Interviewer: One arginine stands out at this site, the first of an adjacent pair on a target loop, with binder side chains gathered around it. The target is a ferric siderophore reductase C-terminal domain-containing protein, possibly just one domain of it, and the starting design is a 90-residue minibinder.

Target: MTTHQVEQSPSSVGAPPCLSSWLRLGRAFPDLRIHHAAPRTGPGWTTAAALAGDRAALDAMIAFDERLGLDLYGTPSRPDVTAGFSLHRYAWPVALAFTLPWLLERRVPLLPVDRVSINRTTGELTARPAGFHCLPDDPAAGRPDALVVPDRPALDAALRTALAEHFTPLLAAFRPAVRRGPRTLWALVTDDVVDGLWYAAGLLGEEPRAVAELTALLTGDAAAAPFVGTPGFREPDASDSEAPTPTPTQAPTEAPTQAAIPARTRTRVSCCLYYTVRPAELCVSCPRAK

Starting design: MTPEEKKEVRKELRKILREVKRELDEVLDENMAVDEKFDEILNGYVDDDSPLGKEIQKLHFKVSAFFDRRLGAYQKLINELRAKIRELRR

Modelled complex:
């Protein structure tokens, strides 16, 4: 038995490395709770591993979204549209488990599919990182589960890799139901990574930083594969100044805003298919609108 | 109309419904195949950020919109057929 070094800072070494970011999100957006916990089973829970490897589990989640869509829109949706909505509703909150600690703490959790579960009824998810990447100056860099990278470009590459490793088996599982090619599926995930963090950062007062860092993450000279396109953020101008534009997709509410100030906008790289359920409407960021 | 006649009309409408569902699935397969060909072009021959890459992405969206209108039309017919079959159970 060897002697262990046990010197540690109480605040930086004792706490799970991504939990502070997830708790901050839960205070600002109570509809989404990310627990530092092992994957759960039981009523309402589905593991990411089951979604990736058990067709019945995936079909059950799509069936949940079929019922939700019927309740919300009053008519049956196309099966491929329902599957696309199901992928979106999975990807948007799960990507936040990765991106929010990256934005707020400069930490990237390793969350392969066997480390995550979700509950679509309650808006809860569990994540138990297998480890995390951080920068050399991170107070937690001495932890046994820390994987130190030398700089921000390396941390951004680690984030792209961690997201890709999680979503690759999920997209393979979703592909027969969504009936789209791999590039289109990765474009949907890319938009959810961007929209999820952009929305959460707005609630946390971090919107300009999220915009800058998402742009750097997805438009650098390193291969952004398998991610597709750029975030497509635009600066406000006089033609946009007449009404604030809310973040599209499944963000549940918008706080009342002050006087009409130009709000930043973006163009998605994929179609969210919302117009198929509301034909007179396009989502705010719709690429079809251009 | 007698109950027996309603039963026969429902039976024939279900045959039509099955054919329309099969056609929807075939159009979905065509859409996926075309989507994969756009993937090949954009992954193998054209830089996404180039002027040609941007034009091809716009064309991809236009083709996808055309498929989505066809798919929507099939789903509308399916919904109408289901509603008529349900009405004839009475």

What surrounds that arginine?

Designer: It is the target's R179, met by D25, L28, D29 and M32 on the binder's first helix. Target arginines R175, R180 and R183 also meet that helix, while R78 and R288 face the second. The structures are computed rather than measured, as is every verdict on whether binding rises, falls or holds. Each mutant is compared with the template, the best design so far.

Interviewer: In the second helix, binder G72 only grazes the target's R78. What does G72P do?

Designer: It is predicted to bind far more weakly, and no reliable pose emerges. Proline lacks a backbone amide hydrogen and probably disrupts the helix. The template keeps glycine.

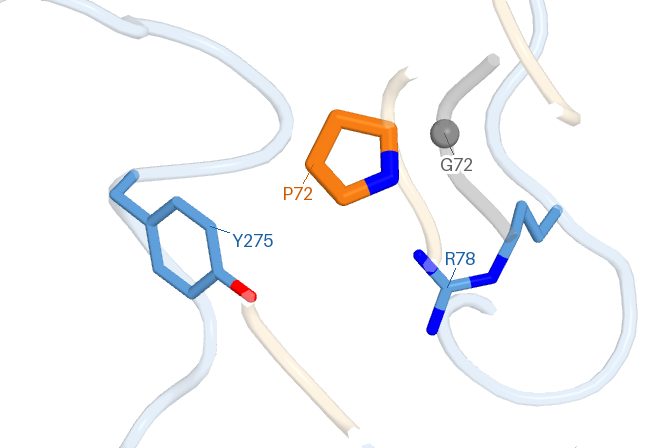
G72P beside target R78 and Y275, with the old side chain gray, the new one orange and target residues blue. Here and below, any dashes link polar atoms that lie close in one sampled model; the description keeps to bonds found in a majority of the models.

Interviewer: Binder M32 lies against target R179 and R180. What about M32Y?

Designer: The swap is predicted to be deleterious and is dropped. Tyrosine reaches R175 as well, but the pose shifts, and binder D25 and D68 lose backbone hydrogen bonds to target R179 and R78. A rigid ring may fit less easily here than a flexible chain.

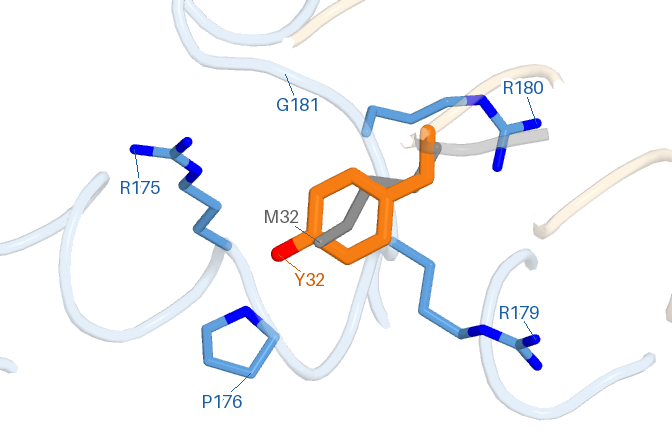
M32Y with target R175, R179 and R180.

Interviewer: On the second helix, Q75 rests on target S77 and R78. And Q75H?

Designer: It is predicted to be neutral, so Q75 stays. Histidine keeps that packing and hydrogen-bonds to the backbone of target P76 and R78, but binder D68 loses its hydrogen bond to target Y275. Gains and losses may cancel.

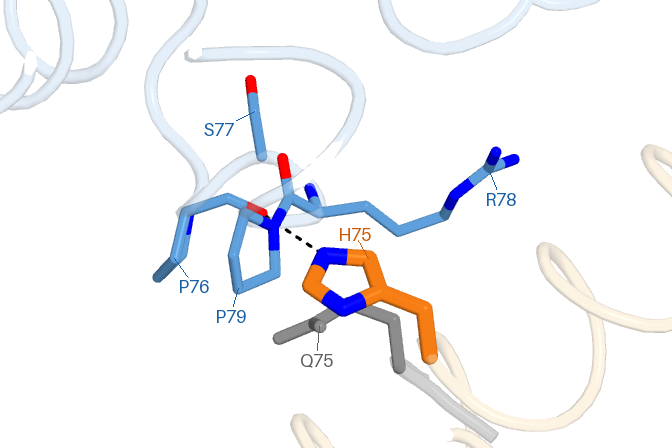
Q75H with target P76, S77, R78 and P79.

Interviewer: Binder A65, on the same helix, hardly reaches target R288. How does A65S fare?

Designer: Predicted binding is about unchanged, and the template keeps alanine. Serine does hydrogen-bond to R288, but such a bond may gain little over the water it replaces.

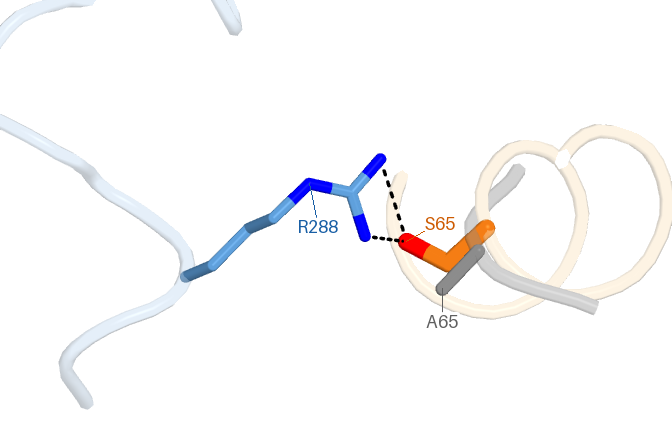
A65S with target R288.

Interviewer: Back at M32, with its packing on R179 and R180, what comes of M32E?

Designer: This too is predicted to be neutral and is not kept. Glutamate preserves the packing and forms a salt bridge with target R175, while binder D68 loses hydrogen bonds to R78 and Y275. Binder E36 already pairs with R175, so another acid may add little.

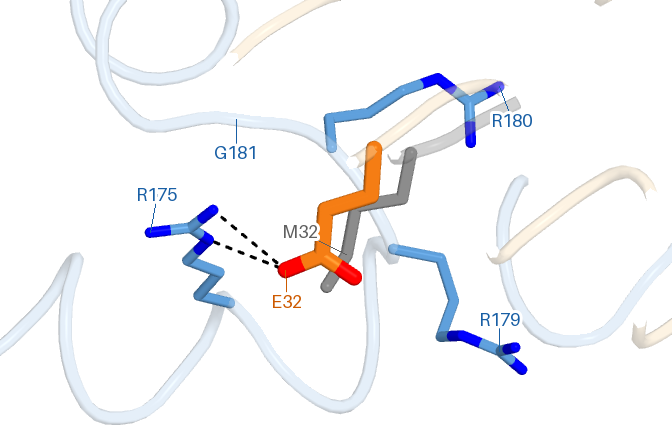
M32E with target R175, R179, R180 and G181.

Interviewer: Binder S64, in the second helix, has only a glancing contact with target R288. What does S64E do?

Designer: The mutant is predicted to bind more tightly and becomes the template. Glutamate forms a salt bridge with target R180, although binder D68 loses its backbone hydrogen bond to R78. The longer, charged side chain likely reaches an arginine that serine cannot.

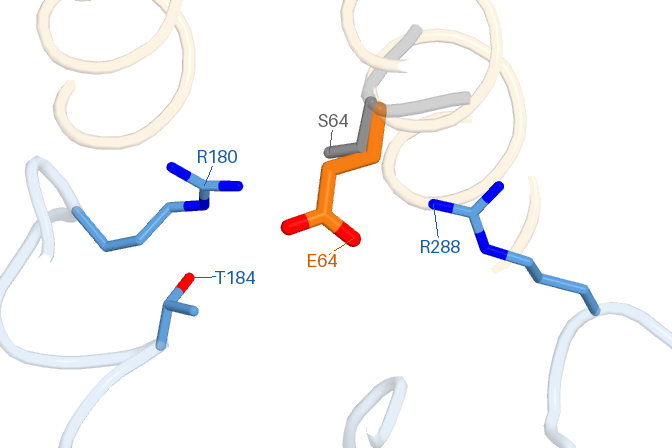
S64E with target R180, T184 and R288.

Interviewer: In the first helix, D35 hydrogen-bonds to target T184 and the backbone of G181. What happens with D35N?

Designer: It is predicted to destabilize the complex severely, so D35 stays. Asparagine makes neither bond and only skims R179, R180 and G181, while binder M32 loses its packing on R180. The shape is similar, but an accepting oxygen becomes a donor and the charge disappears. This spot seems to need a carboxylate.

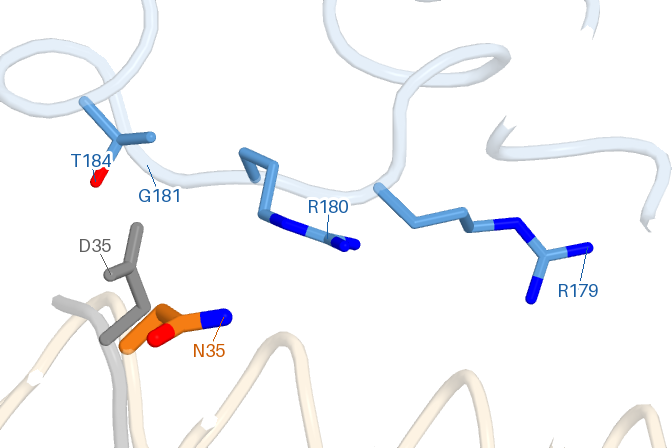
D35N with target R179, R180, G181 and T184.

Interviewer: D48, in a binder loop, has a salt bridge with target R183. And D48K?

Designer: That mutant is predicted to bind more weakly and is set aside. The bridge is gone, and lysine merely brushes target A222. Binder Q57 also replaces N43 in hydrogen-bonding to R183. A positive side chain is probably a poor partner for this arginine.

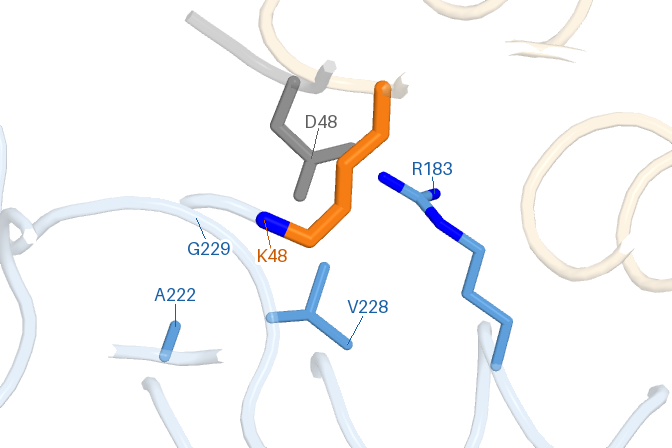
D48K with target R183, A222, V228 and G229.

Interviewer: The template's E64 pairs with target R180. What about E64D?

Designer: Shortening it is predicted to be deleterious, so glutamate remains. Aspartate loses the salt bridge and makes just a faint contact with target T184. The charge is the same, which suggests that reach matters.

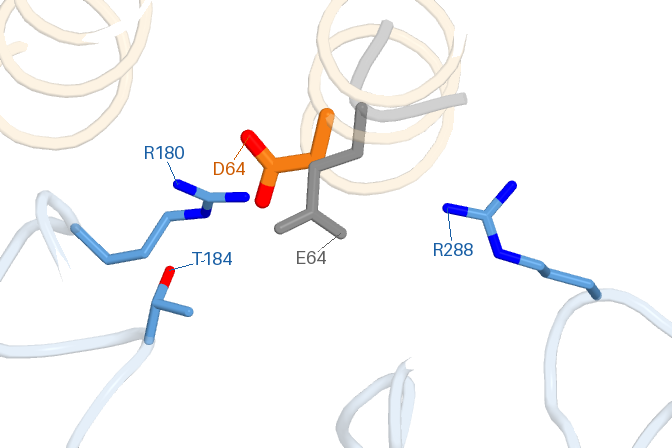
E64D with target R180, T184 and R288.

Interviewer: L42, in the first helix, sits against target R183. How does L42V compare?

Designer: It is predicted to be neutral, and the template is unchanged. Valine still lies on R183, so a smaller hydrophobic group apparently suffices to hold that contact. Binder N43 loses its hydrogen bond to R183, and D68 its salt bridge to R180, with no evident cost.

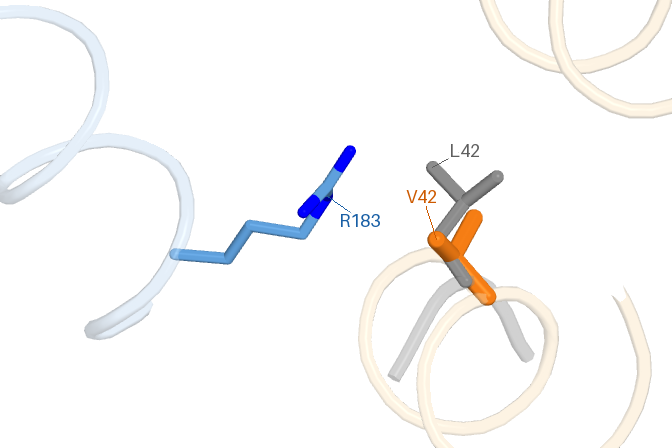
L42V with target R183.

Interviewer: In this template, M32 touches target R175, R179 and R180. What does M32Q do?

Designer: The mutant is predicted to bind about as well, and methionine stays. Glutamine packs against R179 and R180, though not R175. Since methionine, glutamate and glutamine all serve and tyrosine does less well, a flexible, unbranched stem seems more important than charge.

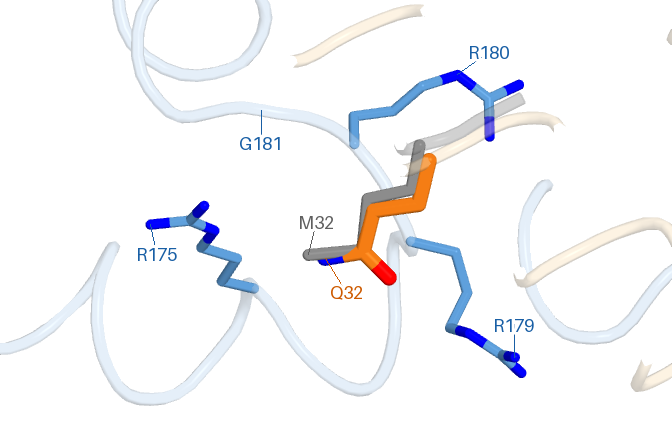
M32Q with target R175, R179, R180 and G181.

Interviewer: Its neighbor N31 scarcely meets target R179 and R180. And N31F?

Designer: This swap is predicted to stabilize the complex and joins S64E in the template. Phenylalanine packs against R180, plausibly because an aromatic face suits arginine's flat, charged end. Binder D68 regains its backbone hydrogen bond to R78. However, E64 loses its salt bridge to R180, so the two swaps may not simply add.

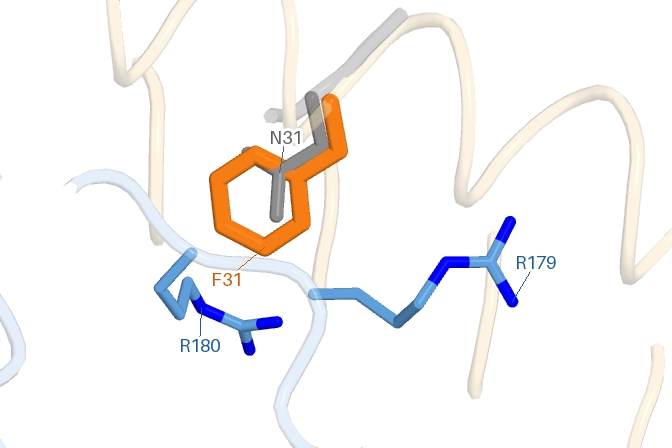
N31F with target R179 and R180.

Interviewer: Returning to L42 and its contact with target R183, what comes of L42F?

Designer: It is predicted to be beneficial and is carried forward. Phenylalanine lies on the same arginine, and binder Q57 takes over from N43 in hydrogen-bonding to it. Binder D68 and N79 lose hydrogen bonds to target R78 and T75. The contacts alone don't explain the gain, but a ring may offer R183 a broad face that leucine and valine both lack.

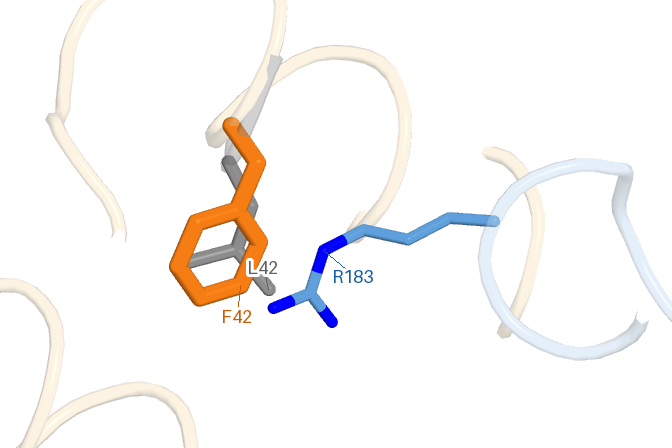
L42F with target R183.

Interviewer: Binder D48 now has both its salt bridge to target R183 and a hydrogen bond to the backbone of G229. What about D48N?

Designer: The swap is predicted to be neutral and is not adopted. Asparagine gives up those interactions but hydrogen-bonds to R183. Taken with the lysine result, this suggests that a neutral partner for the arginine is enough, whereas a positive one is unwelcome.

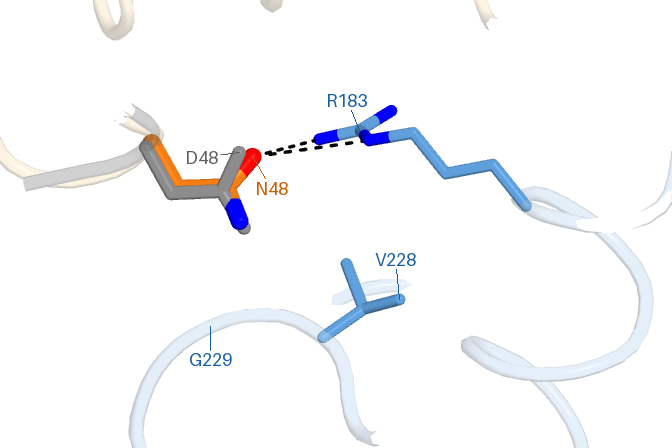
D48N with target R183, V228 and G229.

Interviewer: Y45, in the first helix, has no lasting contact with the target. How does Y45R fare?

Designer: Predicted binding stays about level, and the template keeps tyrosine. Arginine finds no stable partner either, so this position probably lies outside the working interface.

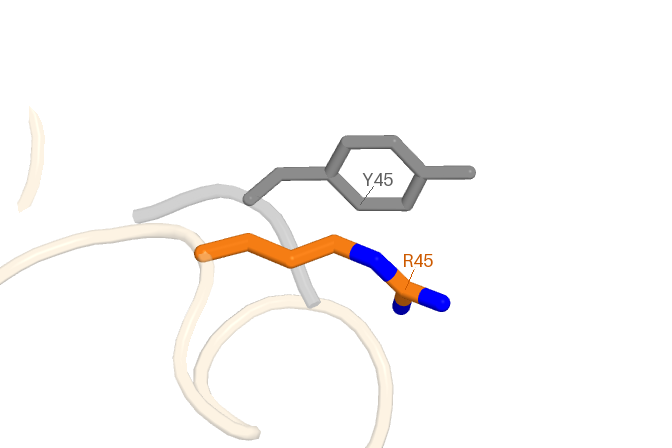
Y45R, with no target residue near enough to be drawn.

Interviewer: Which design comes out best overall?

Designer: The one carrying N31F, L42F and S64E. It is predicted to bind far more tightly than the starting design, and its modelled interface is confident.

Final design: MTPEEKKEVRKELRKILREVKRELDEVLDEFMAVDEKFDEIFNGYVDDDSPLGKEIQKLHFKVEAFFDRRLGAYQKLINELRAKIRELRR

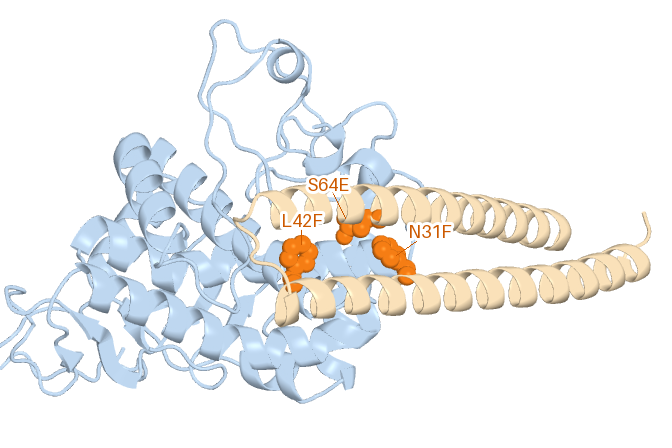
The whole final complex, with the target pale blue, the binder pale orange and side chains that differ from the start as orange spheres.

Interviewer: So what does this target want from a binder?

Designer: The predictions favor meeting its arginines with well-placed acids and aromatic rings. On the binder's first helix, D35 should remain an aspartate, bonded to target G181 and T184. Phenylalanines at 31 and 42 cover target R180 and R183, and position 32 suits a long, flexible side chain. In the loop, position 48 accepts aspartate or asparagine. On the second helix, glutamate is preferred at 64, although its salt bridge is absent from the final model.

Other contacts persist but are not tested directly by swaps. Binder D25 and D29 pair with target R179, E36 with R175, and D68 with R78 and R288, while L28, F61 and L71 supply packing.

The predictions argue most strongly against proline at 72 and asparagine at 35, and also against tyrosine at 32, lysine at 48 and shortening the acid at 64. An extra polar contact, as at 32, 65 or 75, does not by itself bring tighter predicted binding.